# What Makes a Minibinder Better Against a DUF5615 Protein?

Our target is a DUF5615 domain-containing protein from Candidatus Lokiarchaeota archaeon, and the binder is a small designed protein.

Target sequence: MDFKLIADENIPNSVIKQLRGKGYKIVSIREMKRGIDDEEIIKLSNKKQKAIITMDKDFGYLTYYQKMNPYGIILLRINPQSPDIIYSTIMHVLNLIKSQNIDLKNRFIVTDGKTLRIRKY

Starting binder: SEEEIEEFAEKLVKEFKKKKKKMSKKELAKELSDSINKFLKKHNGSSSVKFIIYADDDDEDIEIRLISSSASSIIFYLFLHAALKILFN

Computed backbone of the complex, before any changes:
Amino acid sequence: MDFKLIADENIPNSVIKQLRGKGYKIVSIREMKRGIDDEEIIKLSNKKQKAIITMDKDFGYLTYYQKMNPYGIILLRINPQSPDIIYSTIMHVLNLIKSQNIDLKNRFIVTDGKTLRIRKY
Amino acid sequence: SEEEIEEFAEKLVKEFKKKKKKMSKKELAKELSDSINKFLKKHNGSSSVKFIIYADDDDEDIEIRLISSSASSIIFYLFLHAALKILFN
């Protein structure tokens, strides 16, 4: 039940607060030091054994094509990117992962709220 | 109704877990999507709703997509849950 998560800087602060209010332990890149690039976030993910939540398609590119693999990754393709939609989508994915006992390690999950893809890397 | 959808989803899981040993994930995904779409056609005639399910044994790759003329997140997540119970294990 303990999801270890890193939220990329494109995840709104209000969403982080709501998730923490539900008891999730989330490292927010936005709250950390400035200048952390995607490669550093991937290294942090593996060091801390925390899956990354992001809306940046470039993370998908780095993982899929350049084989720079984080511990695990959840990519949100949401439009419009309102905080309420982001939060509800994350909660649906996390509830699904919990109920199915899915290990986030070495998994790439992509969703827009009407599509979900899971693959192992 | 949500209750009918939940009941049907539970029956799907039981039925298709038995078929799992006799079929590839690709074949299982196709039959599963066909069953869901037949159910939805009978119970949701005023809106166009279609599930597309893809699964590949070699890559542990599963994709589930809802095509809908209207937003139907409850239907998506109920059948997504059932589909993953069948295909992910």
């Amino acid at each position: 039940m303990d999801f270890k998560l890193i939220a990329d800087e494109n995840i709104p602060n209000s969403v982080i607060k709501q998730l923490r209010g539900k008891g999730y332990k989330i490292v927010s890149i936005r709250e950390m030091k400035r200048g952390i690039d995607d490669e550093e976030i991937i290294k942090l993910s593996n060091k801390k054994q925390k899956a990354i939540i992001t809306m940046d398609k470039d993370f998908g590119y780095l993982t899929y094509y350049q084989k720079m693999n984080p511990y695990g990754i959840i990519l949100l393709r949401i439009n419009p990117q309102s905080p309420d939609i982001i939060y509800s989508t994350i909660m649906h994915v996390l509830n699904l992962i919990k109920s199915q006992n899915i290990d986030l390690k070495n998994r790439f999950i992509v969703t827009d709220g009407k599509t979900l893809r899971i693959r192992k890397y | 109704s949500e209750e009918e959808i939940e009941e049907f989803a539970e029956k799907l899981v039981k039925e298709f877990k038995k078929k799992k040993k006799k079929m590839s994930k690709k074949e299982l995904a196709k039959e599963l999507s066909d069953s869901i779409n037949k159910f939805l056609k009978k119970h949701n005639g005023s809106s166009s709703v279609k599930f597309i399910i893809y699964a590949d044994d070699d890559d542990e790759d599963i994709e589930i997509r809802l095509i809908s003329s209207s937003a139907s997140s409850i239907i998506f997540y109920l059948f997504l849950h059932a589909a993953l119970k069948i295909l992910f294990n």

All the structures here are computed models, and each edit's effect on binding was judged from those models and how their interfaces rated, not measured in a laboratory.

## Round 1: Asp61Glu

The first edit was Asp61Glu, on the binder's second strand. Predicted affinity stayed about the same, so the parent was kept. In the parent, binder Asp61 formed a salt bridge with target Arg117 and packed against target Arg119. Glu61 formed salt bridges with both arginines. The likely reason for so little change is that both side chains carry the same negative charge, which suits this basic patch of the target.

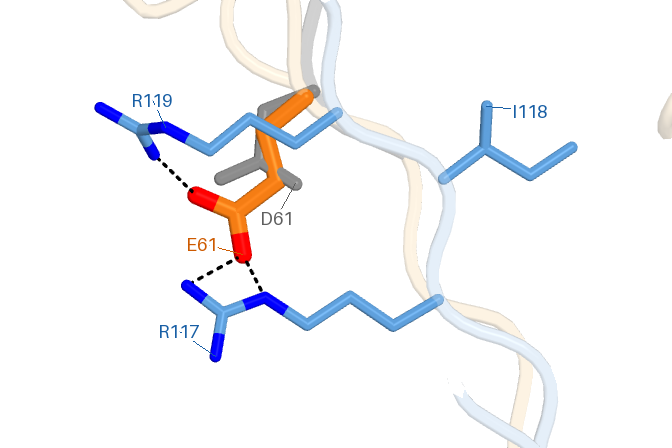
Close-up of Asp61Glu with target residues Arg117, Ile118 and Arg119; the old side chain is gray, the new one orange and the target's residues blue. Dashes in these pictures mark polar contacts in a single prediction; only those that persist from model to model count as bonds in the text.

## Round 2: Leu66Arg

Further along the same strand, the edit was Leu66Arg. It was predicted to impair binding severely, and the parent stayed in place. Binder residue 66 paired backbone to backbone with target Lys114, and that hydrogen bond was still there with arginine. The listed contacts therefore don't explain the drop. One inference is that this position tolerates a charged side chain poorly where a nonpolar one had been.

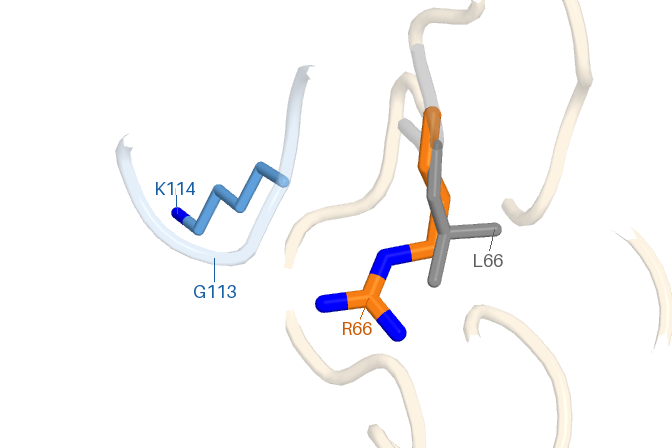
Close-up of Leu66Arg with target residues Gly113 and Lys114.

## Round 3: Ile62Met, Phe76Leu, Leu80Phe and Phe88Ile

This round combined one strand edit, Ile62Met, with three on the binder's third helix: Phe76Leu, Leu80Phe and Phe88Ile. Together they were predicted to impair binding, and the parent did not change. Met62 kept the backbone pairing with target Ile118, and Phe80 still packed on target Leu96 and Leu116. The losses were elsewhere. Phe76 had covered target Gly113, Lys114 and Thr115, while Leu76 made only slight contact with His92 and Gly113. Ile88 kept target Ile102 but lost Arg107. Smaller side chains at 76 and 88 may have left the target less well covered, though the round can't separate the four edits.

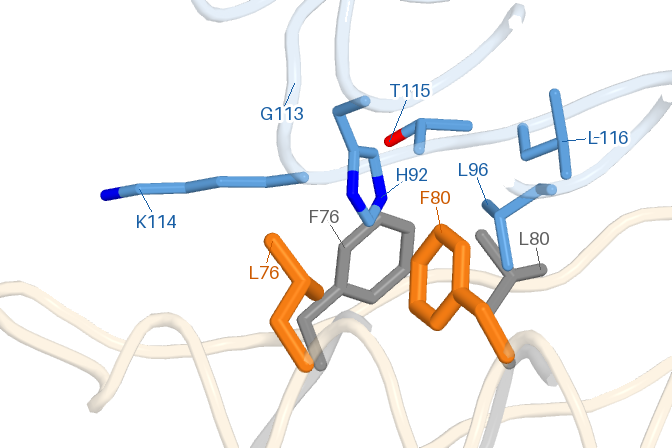
Close-up of Leu80Phe and Phe76Leu with target residues His92, Leu96, Gly113, Lys114, Thr115 and Leu116.

## Round 4: Ile62Glu

Here binder residue 62 was edited alone, as Ile62Glu. The prediction was a severe loss of affinity, so the parent carried on. Ile62 had paired with target Ile118 through the backbone. With glutamate, the model no longer placed the binder reliably, so its new contacts can't be read. A plausible reason is that a charged side chain fits badly in the middle of this strand, opposite a nonpolar target residue.

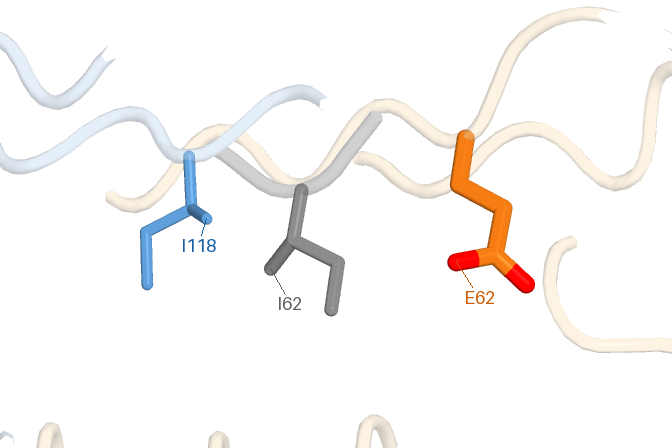
Close-up of Ile62Glu beside target residue Ile118, with the variant laid onto the earlier design's pose.

## Round 5: Arg65Asp, Leu80Tyr and Lys85Asn

The edits were Arg65Asp on the strand, and Leu80Tyr and Lys85Asn on the helix. As a set they were predicted to make little difference to binding, and the parent was retained. Asp65 still packed on target Thr115 and added a hydrogen bond to it. Tyr80 kept target Leu96 and Leu116, reached His92, and used its side chain to hydrogen-bond to the backbone of Lys114. Against that, unedited Phe76 lost its packing on target Gly113, Lys114 and Thr115, and residue 85 lost its backbone hydrogen bond to target Gln100. The gains and losses may have offset each other.

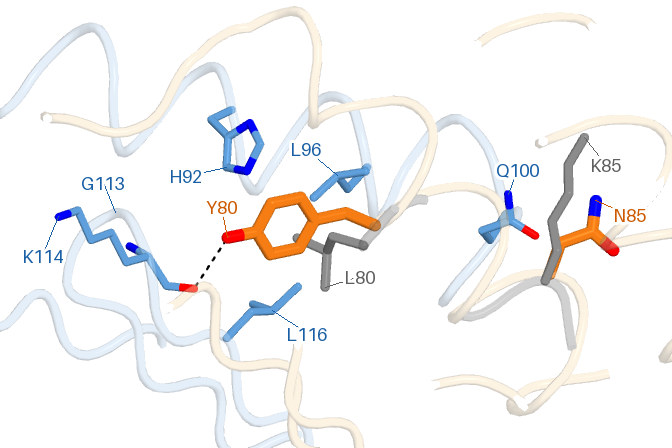
Close-up of Leu80Tyr and Lys85Asn with target residues His92, Leu96, Gln100, Gly113, Lys114 and Leu116.

## Round 6: Ile62Asn, Leu66Asp, Phe76Asn and Phe88Glu

Four nonpolar binder residues were replaced at once: Ile62Asn, Leu66Asp, Phe76Asn and Phe88Glu. The combination was predicted to impair binding severely, leaving the parent as before. The model found no dependable placement for the binder, so no new contacts can be trusted. Swapping so much nonpolar surface for polar or charged groups probably weakened the packing, but no single edit can be blamed.

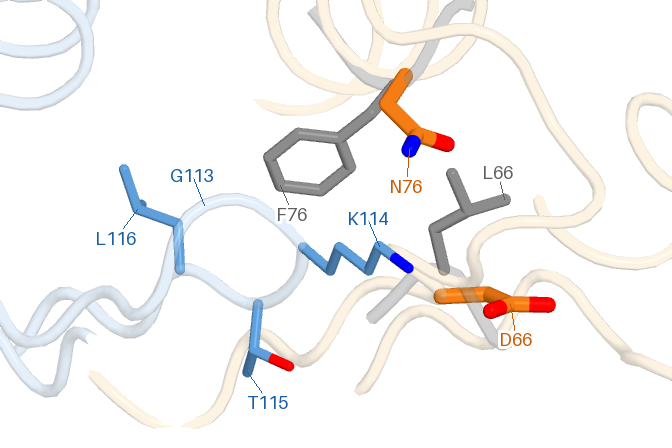
Close-up of Phe76Asn and Leu66Asp with target residues Gly113, Lys114, Thr115 and Leu116, with the variant laid onto the earlier design's pose.

## Round 7: Glu63Leu

The single edit was Glu63Leu, on the second strand. It was predicted to improve binding and became the new parent. Glu63 had packed on target Thr115 and Arg117; Leu63 packed on Arg117 only. The contact list alone would not have suggested a gain. Perhaps leucine's nonpolar side chain packs well along the carbon chain of Arg117, making up for the lost negative charge.

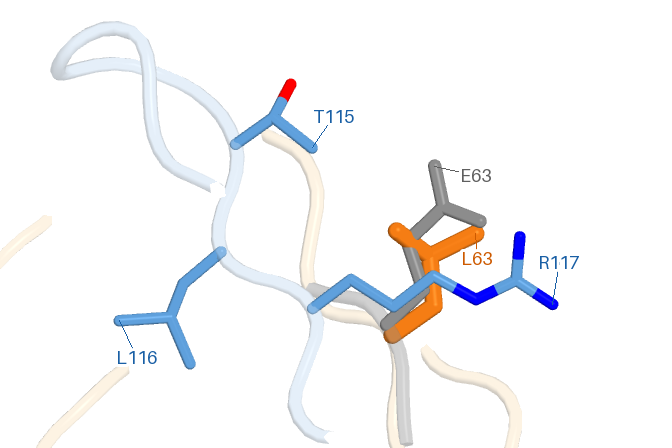
Close-up of Glu63Leu with target residues Thr115, Leu116 and Arg117.

## Round 8: Phe76Asp

With Leu63 in place, the edit was Phe76Asp on the helix. Predicted affinity decreased sharply, and the parent was unchanged. Phe76 had packed on target Gly113, Lys114 and Thr115; Asp76 held no steady contact with the target. Nearby, binder Arg65 lost Thr115 and binder Leu80 lost Leu116. The small, charged aspartate could not replace the broad nonpolar ring, which is the likely reason here.

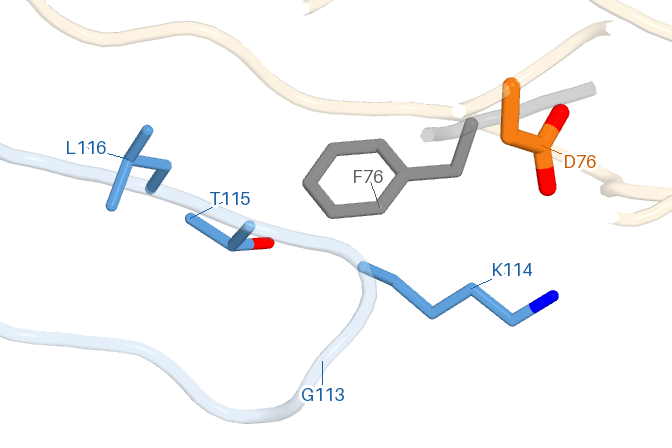
Close-up of Phe76Asp with target residues Gly113, Lys114, Thr115 and Leu116.

## Round 9: Leu63Phe, Phe76Tyr and Tyr77Thr

This round joined Leu63Phe with two neighboring helix edits, Phe76Tyr and Tyr77Thr. The trio was predicted to impair binding, so the parent held. Phe63 packed on target Thr115 as well as Arg117, and Tyr76 kept Gly113 and Lys114 while exchanging Thr115 for His92. Thr77, however, made only slight contact with His92, where Tyr77 had packed. Losing an aromatic side chain at 77 may have contributed, but the edits were not tested apart.

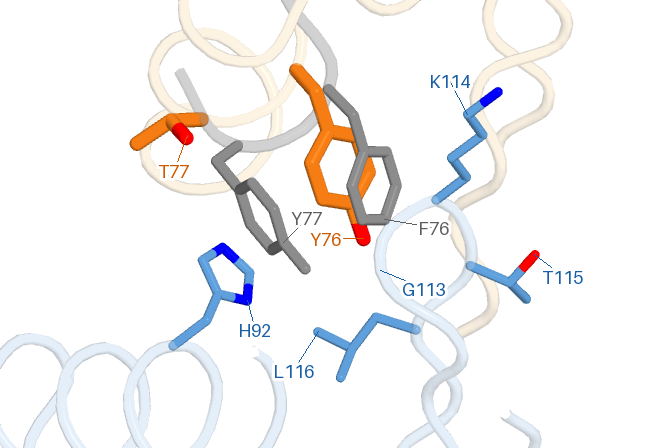
Close-up of Phe76Tyr and Tyr77Thr with target residues His92, Gly113, Lys114, Thr115 and Leu116.

## Round 10: Asp61Glu, Tyr77Trp and His81Gln

Asp61Glu returned, now with Tyr77Trp and His81Gln on the helix. Binding was predicted to be about as strong as before, and the parent stayed. Glu61 kept its salt bridge with target Arg117 and packed on Arg119, while Trp77 still packed on His92. Gln81 packed on target Leu96 but lost the parent histidine's hydrogen bonds to Gln100. The acid at 61 and the aromatic ring at 77 were both preserved in kind, which may be why so little changed.

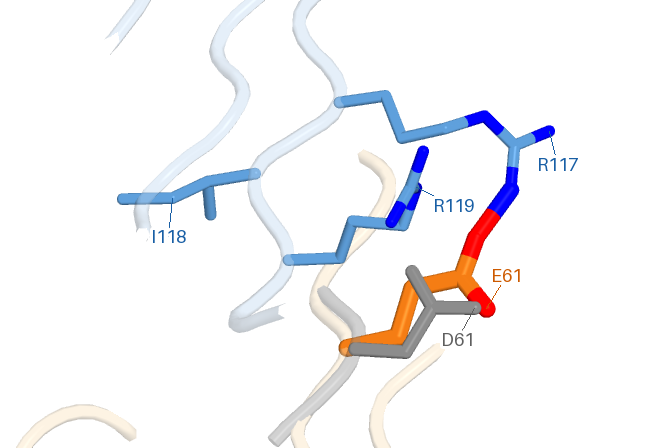
Close-up of Asp61Glu with target residues Arg117, Ile118 and Arg119.

## Round 11: Leu63Thr

Position 63 was edited alone again, as Leu63Thr. This was predicted to impair binding, and leucine remained in the parent. Thr63 still packed on target Arg117, and binder His81 and Asn89 even gained hydrogen bonds to target Ser99 and Gln100. Those gains evidently did not compensate. Threonine is smaller and more polar than leucine, so it may offer less nonpolar packing on the arginine.

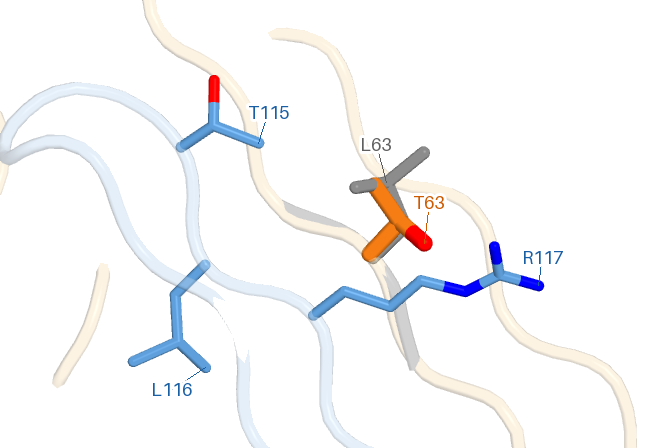
Close-up of Leu63Thr with target residues Thr115, Leu116 and Arg117.

## Round 12: Asp61Ser, Arg65His and Leu84Phe

Two strand edits, Asp61Ser and Arg65His, came with Leu84Phe on the helix. Together they were predicted to impair binding severely, and the parent was not replaced. Phe84 touched more of the target than Leu84 had, adding Ile102 and Leu116, and His65 gained a hydrogen bond to Thr115. Ser61, though, lost the salt bridges with target Arg117 and Arg119. Removing that negative charge is a reasonable suspect, not a proven cause.

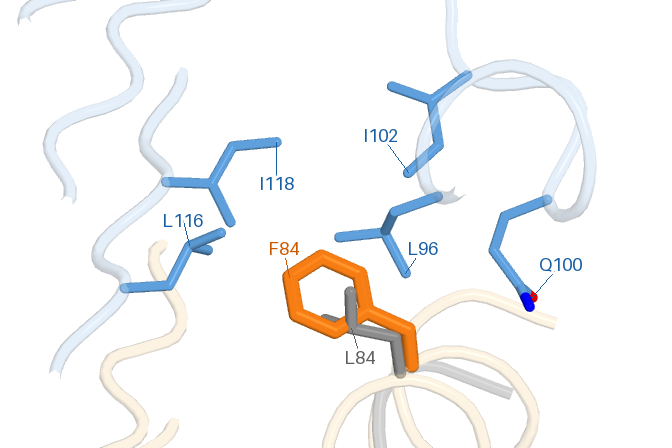
Close-up of Leu84Phe with target residues Leu96, Gln100, Ile102, Leu116 and Ile118.

## Round 13: Ala55Val, Tyr77Trp and Asn89His

The edits were Ala55Val on the first strand, Tyr77Trp on the helix and Asn89His at the chain's end. This set was predicted to improve binding, and all three edits passed into the new parent. Trp77 packed on target His92, Val93 and Leu116, where Tyr77 had packed on His92 alone. Neither Val55 nor His89 held steady contact with the target. Tryptophan's larger aromatic surface may have helped, but the gain belongs to the set.

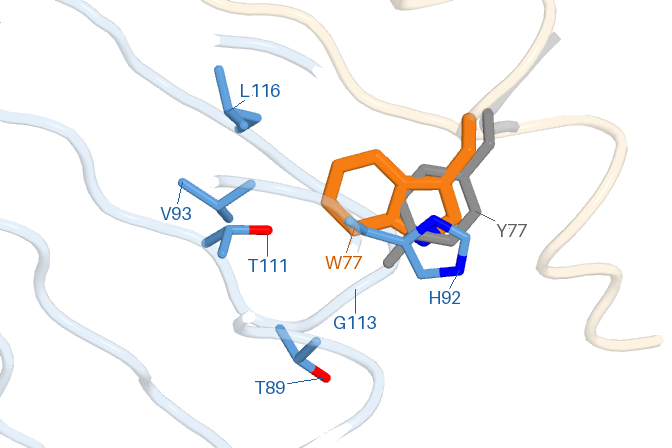
Close-up of Tyr77Trp with target residues Thr89, His92, Val93, Thr111, Gly113 and Leu116.

## Round 14: Glu60Asp, Ile62Val, Leu63Ala and Phe76His

Three strand edits, Glu60Asp, Ile62Val and Leu63Ala, were joined by Phe76His. The group was predicted to impair binding severely, so the parent went on unaltered. No trustworthy placement of the binder emerged. In the parent, Phe76 packed on target Gly113, Lys114, Thr115 and Leu116, and Leu63 packed on Arg117. Less nonpolar surface at both places may have hurt, though the shares can't be divided.

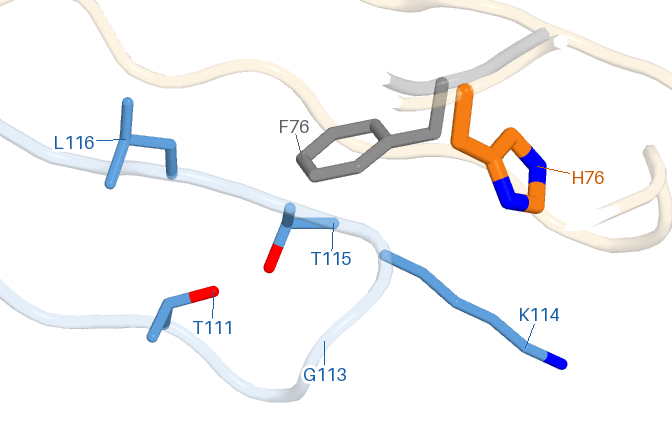
Close-up of Phe76His with target residues Thr111, Gly113, Lys114, Thr115 and Leu116.

## Round 15: Asp59Arg, Asp61Glu, Ile64Val and Leu84Met

This round brought together Asp59Arg, Asp61Glu, Ile64Val and Leu84Met. Predicted affinity increased, and the four edits joined the parent. Arg59, in a loop, paired through its backbone with target Lys120, despite sitting near the like-charged Arg119. Glu61 kept its salt bridge with Arg117, and Val64 kept its backbone pairing with Leu116. Met84 packed on target Leu96, Gln100 and Ile118, where Leu84 had reached only Leu96. Methionine's long nonpolar side chain may suit that patch, but its share of the gain is unknown.

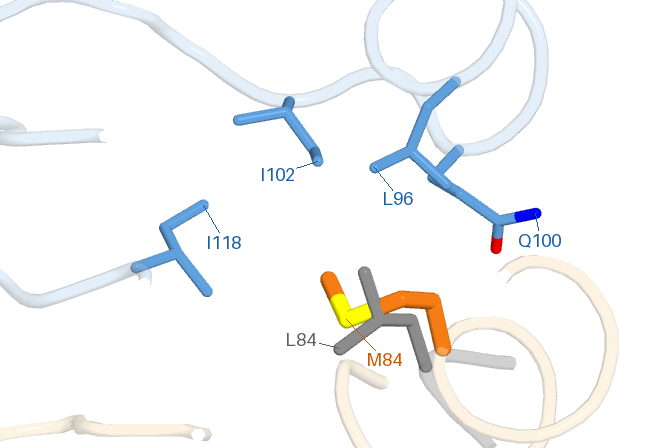
Close-up of Leu84Met with target residues Leu96, Gln100, Ile102 and Ile118.

## Round 16: Glu60Asp, Arg65Pro and Lys85Glu

The edits were Glu60Asp and Arg65Pro on the strand, and Lys85Glu on the helix. The combination was predicted to impair binding severely, and the parent was kept. Glu60 had formed a salt bridge with target Arg107 and packed on Lys120; Arg65 had packed on Thr115, and Lys85 had bonded through its backbone to Gln100. The edited binder had no reliable placement. Proline often disrupts strands, so Arg65Pro is one possible cause among three.

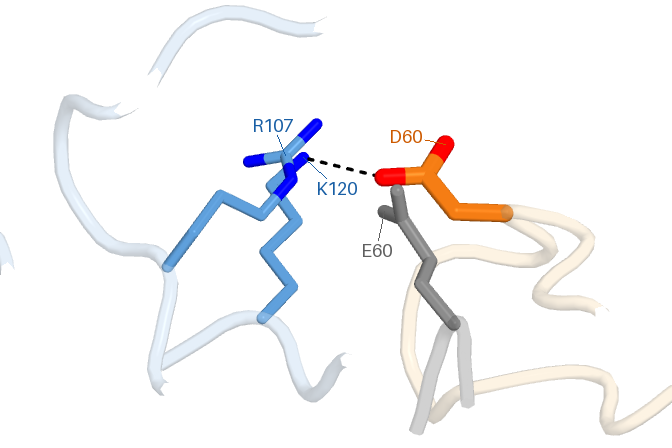
Close-up of Glu60Asp with target residues Arg107 and Lys120.

## Round 17: Glu60Gln, Ser73Tyr, Lys85Val and His89Phe

Glu60Gln was combined with Ser73Tyr, Lys85Val and His89Phe. Together these edits were predicted to impair binding, and the parent stood. Gln60 still packed on target Lys120 and gained a backbone pairing with it, but the salt bridge with Arg107 was gone, as expected for an uncharged side chain. Val85 kept its contacts with Gln100, while Tyr73 and Phe89 added no steady ones. Loss of charge at 60 may have mattered, though it was not tested alone.

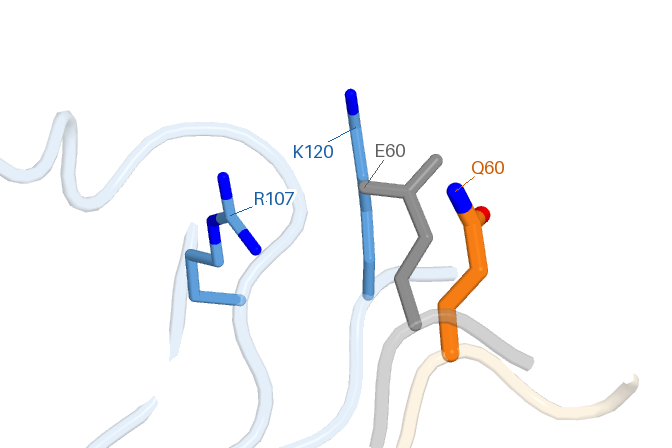
Close-up of Glu60Gln with target residues Arg107 and Lys120.

## The final design

The best design was the parent set in Round 15. It carries Ala55Val, Asp59Arg, Asp61Glu, Glu63Leu, Ile64Val, Tyr77Trp, Leu84Met and Asn89His, and its predicted binding is far better than the starting binder's.

Final binder: SEEEIEEFAEKLVKEFKKKKKKMSKKELAKELSDSINKFLKKHNGSSSVKFIIYVDDDREEILVRLISSSASSIIFWLFLHAAMKILFH

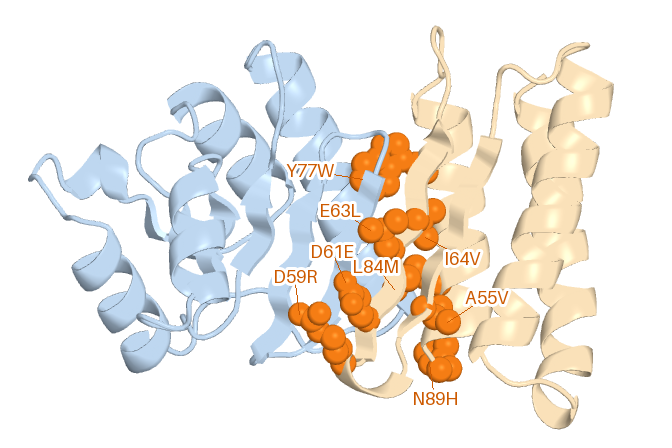
The whole final complex, with the target pale blue, the binder pale orange, and the side chains that differ from the start shown as orange spheres.

## What this target wants from a binder

The predictions favor a strand that pairs with the target's edge and a helix that packs beside it. On the strand, binder residues 62, 64 and 66 pair with target Ile118, Leu116 and Lys114. Keep 62 and 66 nonpolar: glutamate at 62 and arginine at 66 were each severely harmful alone. Valine at 64 is compatible with a good design.

Near target Arg107, Arg117 and Arg119, favor acids at binder 60 and 61. Aspartate and glutamate look interchangeable at 61, but not demonstrably at 60, where both aspartate and glutamine appeared only in losing combinations. Position 63 is different: leucine was predicted to be better than glutamate or threonine, even beside Arg117.

On the helix, keep phenylalanine at 76, since aspartate alone was severely harmful and every other replacement came in a losing set. A large aromatic at 77 is favored, with tryptophan the current choice. Nonpolar side chains at 80, 84 and 88 suit target Leu96, Ile118 and Ile102, although tyrosine at 80 was tolerated in one set. More contact is not enough by itself: phenylalanine at 84 touched more of the target in a set that did badly.

Avoid charge in the nonpolar core and proline in the pairing strand, remembering that the proline evidence comes from a combined round.